Q: A tyrosine wedged between two aspartates marks a loop of this target, the SmpA/OmlA domain-containing lipoprotein from Massilia.

The target reads: MRTPAVLVLTILFLQGCTQRSVEEQSRAFGNDEFTPKAWAAADRLGRGRMLASFLRQHPVKELSADQVRALLGQSTGYADYDENLAYFVGPSNVESEYGKGYLLIFVTDKKTGRIQQLRLVPSVEE

The starting minibinder, 65 residues long, reads: MPIIVRKDRDRVLYSQFVPVEERDAAAEELAELAKRDYGADRVEVRIRPNEDGDTAHVQVLVLLQ

Backbone model:
Amino acid sequence: MRTPAVLVLTILFLQGCTQRSVEEQSRAFGNDEFTPKAWAAADRLGRGRMLASFLRQHPVKELSADQVRALLGQSTGYADYDENLAYFVGPSNVESEYGKGYLLIFVTDKKTGRIQQLRLVPSVEE
Amino acid sequence: MPIIVRKDRDRVLYSQFVPVEERDAAAEELAELAKRDYGADRVEVRIRPNEDGDTAHVQVLVLLQ
């Protein structure tokens, strides 16, 4: 009886299909420890260095907009709608539909105040 | 910069980053697109200069219903 070995060959191209998470991308900015105090005192480069730590300490699915404001303070940018929160992070040598620099966007459900999605725009290039 | 259009169930957003000197012309263009596409005679227009002042984020918001 022949075992069709070709059927066990999982699609080798699957590693090219998924986008990296914001946390994974943010590691390119650094890996400094996040604290609310350090974040409040930092410029956008310093905030970029703390972003990976922030996301590890505070999983986005557990956040509300009120909690994000308590941890990160007032938005420094603007993305789409008033209920969203947006923060410039990292280098300014990139552009997107939101202007120069990387913009960290907390897409907020207007009714519940919960974070629906985290975006980092533009995506970090490898 | 390209014009970005984002449509939700109850609203449509037209947005564009432009050189700051073009911000008023861009607002007029986005408002005309909103009128063309949705018949919107009144729209909410917002213009936000960026921190270094050389570009502006222009937005036109249409409320559906």

How do they meet?

A: The binder's strands lie against target loops carrying that tyrosine, Y81, along with Y78, Y98 and the acidic D80, D82, E83 and E97. All structures and binding effects here come from computation rather than measurement.

Q: Take R6M with R48Y. Binder R6, on strand 1, forms a salt bridge with target D80, and R48, on strand 3, rests against target Y78. Does the variant or the start bind more strongly?

A: The start is predicted to, so it remains the baseline. The variant has no reliable pose. Methionine cannot form the salt bridge, which may matter, though either swap could be responsible.

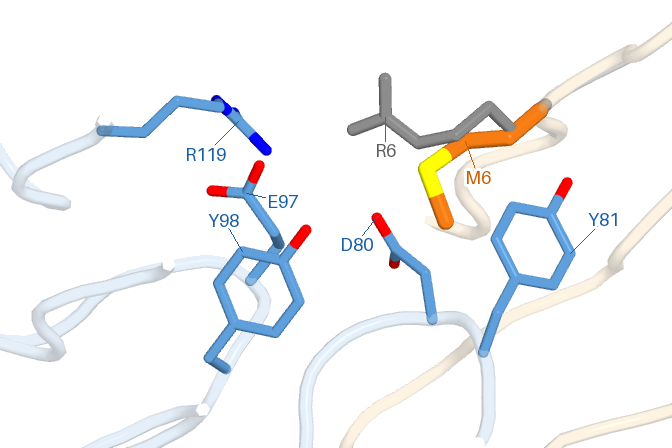
R6M overlaid on the earlier pose near target D80 and R119, with the old side chain gray, the new one orange and target residues blue. In every panel, a dashed line is a polar contact in that particular model; the text follows the consensus of the predictions, so the two can differ.

Q: Binder R11, on strand 2, lies against target Y81 and pairs with E83, while L61, on strand 4, grazes Y81. Does R11A with L61F help, hurt or do neither?

A: It hurts predicted binding, and the pose becomes uncertain. Alanine lacks arginine's reach and charge, and phenylalanine might crowd the tyrosine.

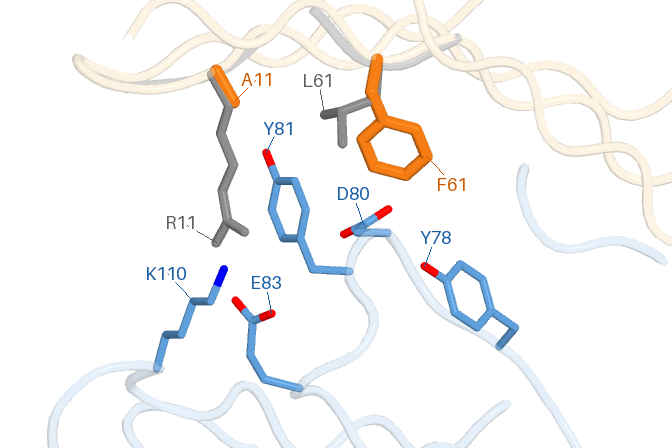
R11A and L61F overlaid on the earlier pose near target Y81 and E83.

Q: R11L and L61Q change the same positions, joined by I4M and D54K. Binder I4 touches target E97, and loop residue D54 has no steady partner. Is this variant weaker or stronger?

A: Weaker, the prediction suggests, with no dependable placement. Leucine is larger than alanine but equally unable to pair with target E83, a possible shared cause.

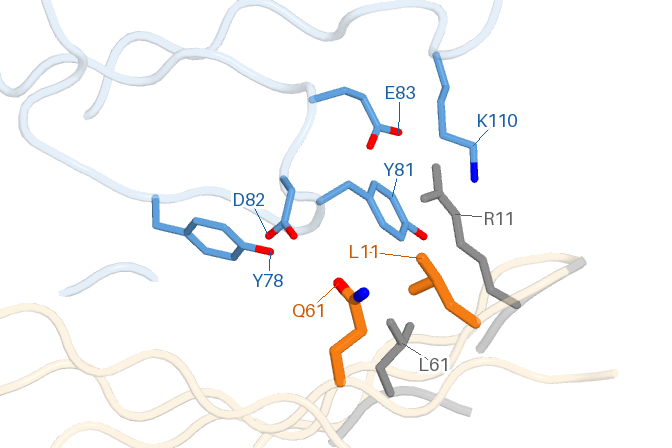
R11L and L61Q near target Y81, D82 and E83.

Q: Consider F17H, E51D, T55E and Q59R. Binder F17, on strand 2, touches target G99, and Q59, on strand 4, touches target Y78. The other two lack steady contacts. Would this variant outcompete the baseline?

A: Yes, it is expected to, and all four swaps enter the baseline. R59 lies against target Y78, hydrogen-bonds to it and pairs with D82, while H17 reaches target Y98 as well as G99. D51 brushes target R44, and E55 sits near the like-charged target E95. The added tyrosine contacts and salt bridge may outweigh binder R46's lost hydrogen bond to Y78, but no swap earns individual credit.

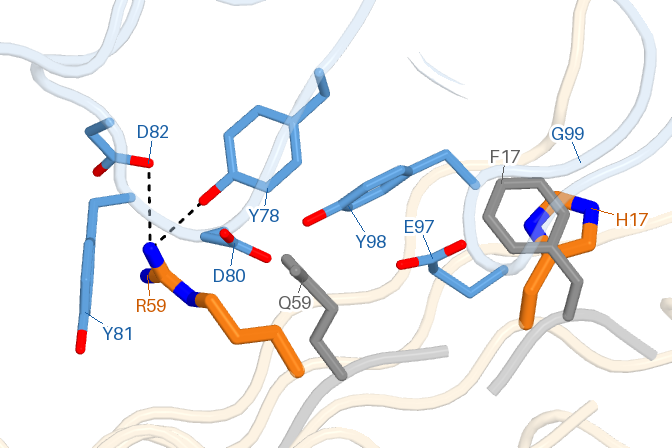
F17H and Q59R near target Y78, D82, Y98 and G99.

Q: Binder R6 now also hydrogen-bonds to target Y98, and its strand neighbour D8 hydrogen-bonds to target Y81. How does R6F with D8W rank against the new baseline?

A: The baseline binds far more strongly in the prediction, and the variant finds no convincing pose. Bulky aromatics probably substitute poorly for these polar links.

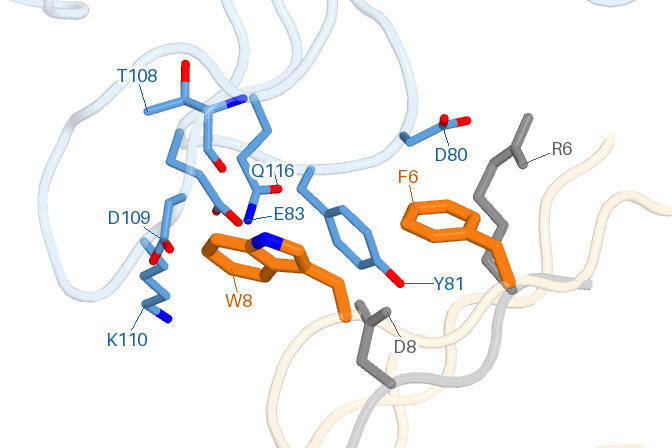
R6F and D8W overlaid on the earlier pose near target D80 and Y81.

Q: How would you rate R11Y, S15D, R46M and R59L? Binder R11 pairs with target E83, S15 skims target D80, and both R46 and R59 pair with target D82.

A: They hurt computed binding badly, leaving no trustworthy pose. Removing three arginines and adding an aspartate plausibly spoils the charge match with the acidic loop.

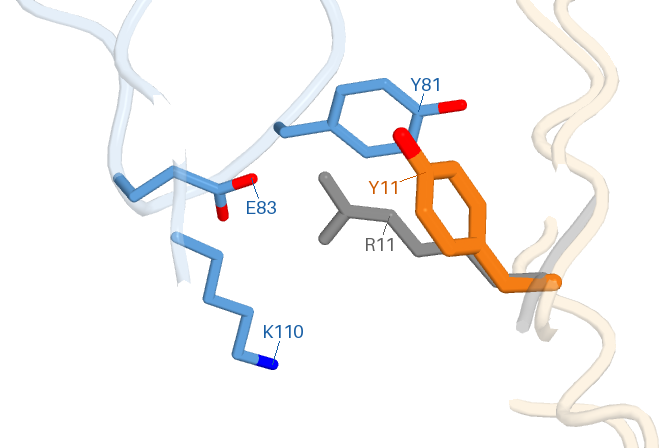
R11Y overlaid on the earlier pose near target Y81, E83 and K110.

Q: Next come D8W, D10E, R48L and E55R. Binder D8 bonds to target Y81, R48 leans on target Y78, E55 lies near target E95, and D10 has no regular contact. A weaker or stronger partner?

A: Much weaker, as modelled, and its placement is unclear. D8W again removes a hydrogen bond, a possible cause that cannot be separated from the other swaps.

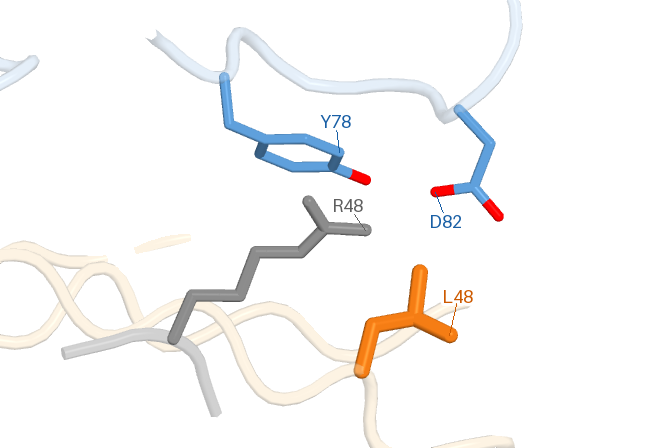
R48L overlaid on the earlier pose near target Y78 and D82.

Q: Would P2E, E29R, R48H and D52E outcompete the baseline? Binder P2 grazes target E97, E29 on the helix has no steady contact, R48 meets target Y78, and loop residue D52 pairs with target K100.

A: Plausibly not; they are predicted to be evenly matched, so the baseline stays. H48 still rests on Y78 and E52 still pairs with K100, suggesting that both preserve the relevant chemistry.

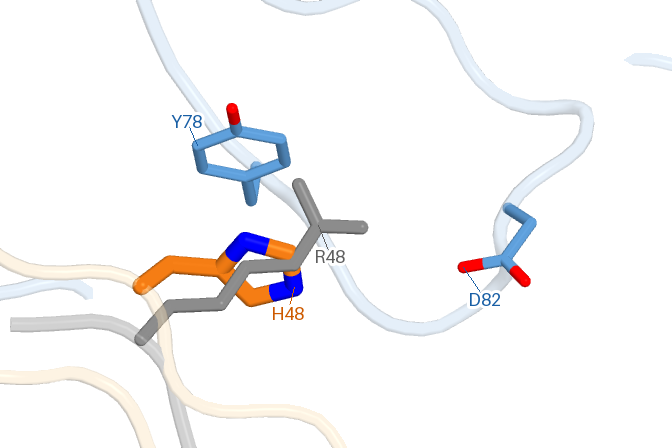
R48H near target Y78 and D82.

Q: Rank R6F, D10W, R11W and R46K against the baseline. The three binder arginines pair with target D80, E83 and D82 respectively, while loop residue D10 has no partner.

A: The baseline is predicted to be far stronger, and the variant's pose is unresolved. Lysine keeps its charge, but the rings at 6 and 11 cannot form salt bridges, a likely cost.

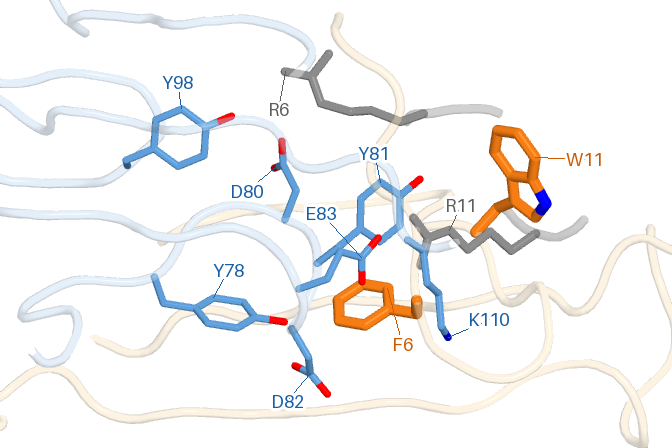
R6F and R11W overlaid on the earlier pose near target D80, Y81 and E83.

Q: Do R6Q, R46H, D51E and E55M help or hurt? Binder R6 and R46 hold target D80 and D82, while D51 and E55 sit near target R44 and E95.

A: They hurt greatly in the prediction, with no settled pose. Glutamine and histidine are polar but shorter and largely uncharged, so polarity alone may not satisfy those aspartates.

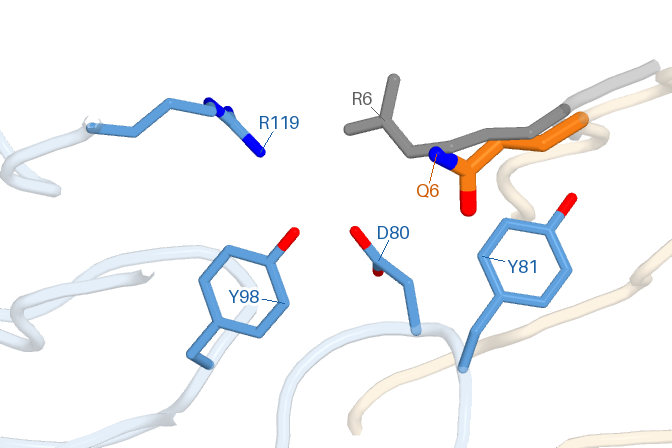
R6Q near target D80, Y98 and R119.

Q: Binder D8 and R11 both engage target Y81, and R11 also pairs with target E83. Is the D8S, R11D variant weaker or stronger?

A: Far weaker, by the computation, and it cannot be placed reliably. Aspartate at 11 might suit the nearby target K110, but it probably repels E83. Serine may also fail to replace D8's bond.

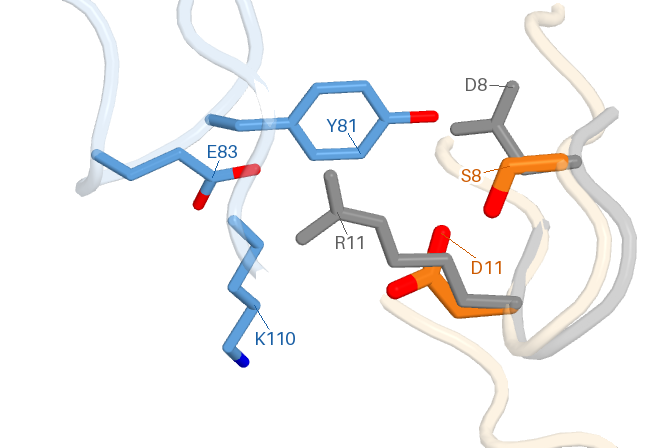
R11D and D8S overlaid on the earlier pose near target Y81, E83 and K110.

Q: Binder D52 pairs with target K100, and R59 engages target Y78 and D82. Would D52L with R59G outcompete the baseline?

A: Yes, by a wide predicted margin, and it becomes the baseline. G59 makes no steady contact, but L52 settles against target R44. In the same binder loop, N50 meets target F88, and D51 forms a backbone-to-backbone hydrogen bond with target T76. Binder R6 adds a salt bridge to target E97. Leucine may seat the loop better, or glycine may relieve crowding among the arginines. Either way, R59's contacts appear dispensable here.

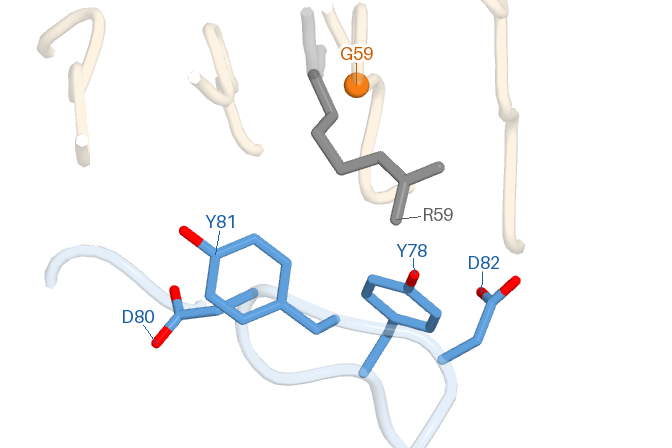
R59G near target Y78 and D82.

Q: Binder R6 now links target D80, E97 and Y98, while R48 touches target Y78 and pairs with D82. Which binds more strongly, this baseline or R6H with R48I?

A: The baseline, by a large computed margin. The binder shifts, with H6 touching target D80 and bonding to Y81, and I48 lying against target S75, T76 and Y78. These contacts apparently cannot replace the arginines' salt bridges.

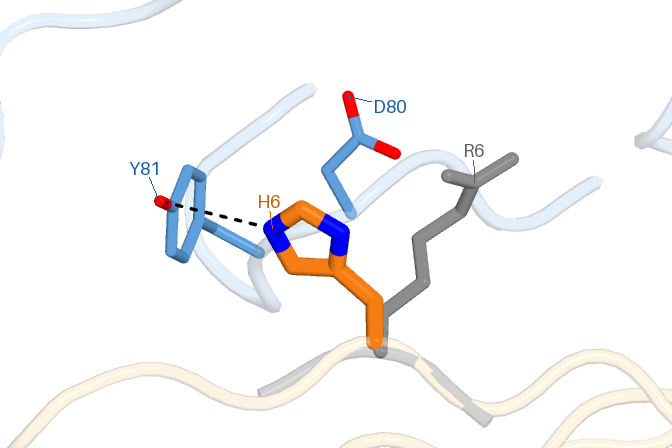
R6H near target D80 and Y81, with the old binder overlaid on the new pose.

Q: Rate R48H with L63E. Binder R48 has those contacts with target Y78 and D82, and L63, on strand 4, has no steady ones.

A: Neutral in the prediction, so neither is kept. H48 retains Y78 but not the salt bridge, suggesting that charge is optional at this position.

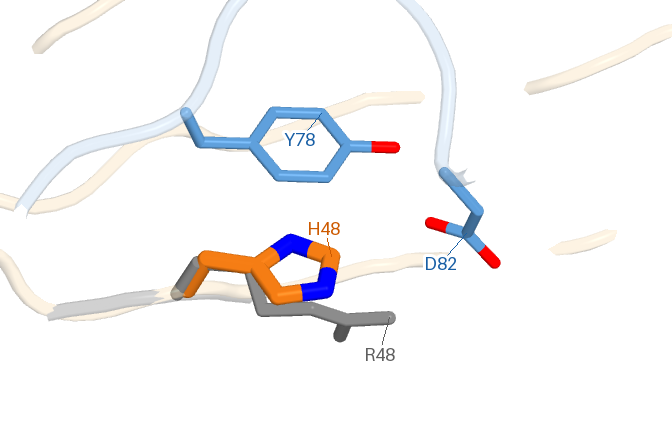
R48H beside target Y78 and D82.

Q: Suppose R48H comes with H57Q instead. Binder H57, on strand 4, also lies against target Y78. Weaker or stronger?

A: Weaker, as modelled. Both new residues touch Y78, Q57 also meets target Y98, and binder H17's hydrogen bond moves from the backbone of target E97 to that of Y98. Since R48H is tolerated in other variants, losing the ring at 57 is the likelier cause, though the contacts do not clearly explain it.

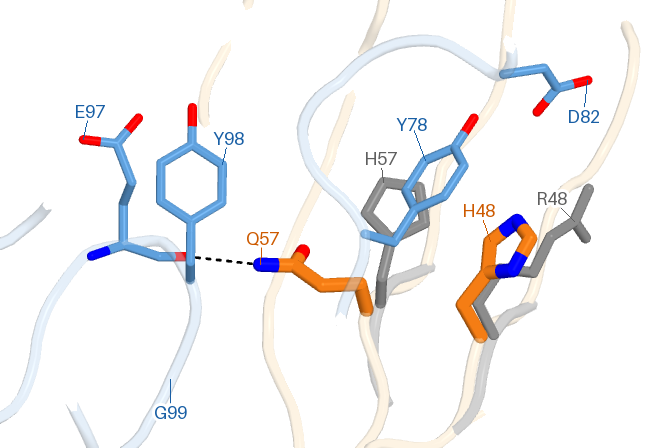
H57Q and R48H near target Y78, E97 and Y98.

Q: Would H17R, P49F, E55T and L61Q beat the baseline? Binder H17 touches target Y98 and bonds to E97's backbone, E55 bonds to target K100's backbone, L61 grazes target Y81, and P49 has no stable contact.

A: No, it is expected to lose heavily. The pose moves: R17 pairs with target E95, Q61 meets target Y81 and bonds to D82, F49 brushes target Y78, and T55 has no steady partner. Binder R6 and D51 lose their hydrogen bonds to target Y98 and T76, so the new contacts may come at the expense of overall fit.

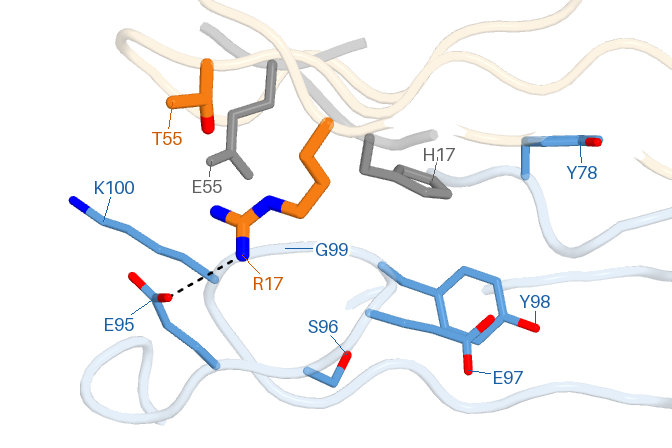
H17R and E55T near target E95, E97, Y98 and K100.

Q: How does R46Q with E55Q rank? Binder R46, on strand 3, pairs with target D82, and E55 holds target K100's backbone.

A: The baseline is computed to be much stronger, and the variant lacks a credible pose. Losing the D82 salt bridge is a reasonable explanation, although E55Q may contribute.

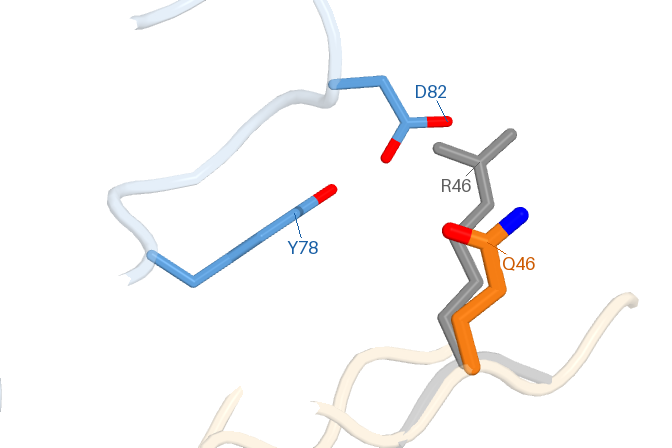
R46Q overlaid on the earlier pose near target Y78 and D82.

Q: Rate L13M, R46H, D54Y and E55K. Binder L13, on strand 2, lies against target D80 and Y81, R46 pairs with target D82, and D54 and E55 both engage target K100.

A: They hurt predicted binding severely, and no clear pose emerges. The swaps remove charged partners for D82 and K100, and the new lysine might repel K100.

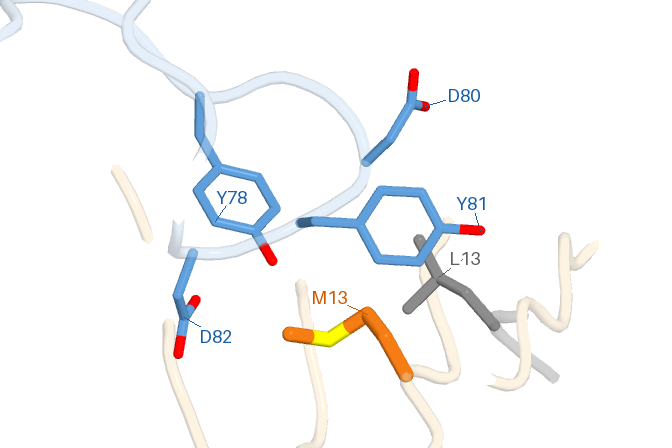
L13M near target D80 and Y81.

Q: Is a variant with D8E, R11I, L13M and D51S weaker or stronger? The first three binder positions surround target Y81, while D51 pairs with target R44 and holds T76.

A: Far weaker in the prediction, without a reliable pose. Lost salt bridges at 11 and 51 could explain it, but the four effects cannot be separated.

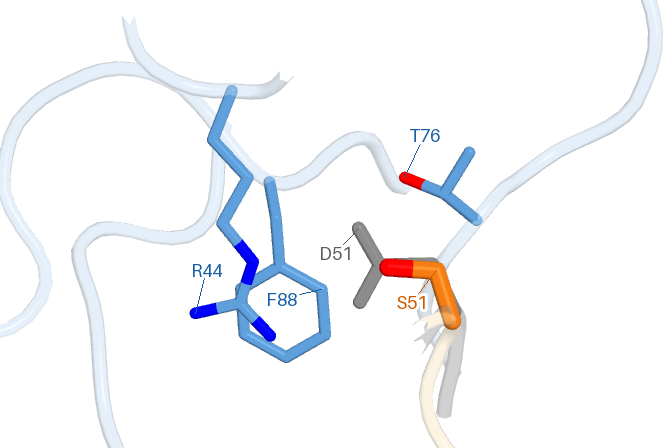
D51S overlaid on the earlier pose near target R44, T76 and F88.

Q: Which design comes out best overall?

A: The one carrying F17H, E51D, D52L, T55E and Q59G relative to the start, which it far surpasses in predicted binding.

Its sequence is: MPIIVRKDRDRVLYSQHVPVEERDAAAEELAELAKRDYGADRVEVRIRPNDLGDEAHVGVLVLLQ

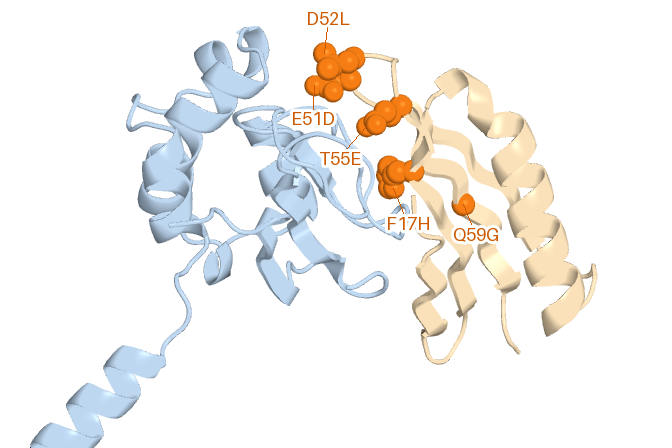
The final complex, with the target pale blue, the binder pale orange and side chains that differ from the start as orange spheres.

Q: What does this target want from a binder?

A: The predictions favor arginines at binder positions 6, 11 and 46, facing target D80 and E97, E83, and D82 respectively. Around the target's tyrosines, they favor D8 and L13 at Y81, histidine at 17 for Y98, and histidine at 57 with arginine or histidine at 48 for Y78. The binder's N50, D51 and L52 seat a loop against target F88, T76 and R44, in company with glycine at 59, while acidic residues at 54 and 55 engage target K100.

They disfavor replacing those three arginines with neutral or acidic side chains, putting bulky rings at 6, 8 or 11, and gaining contacts at the price of shifting the pose. Because the swaps come in groups, each preference for a single position remains an inference.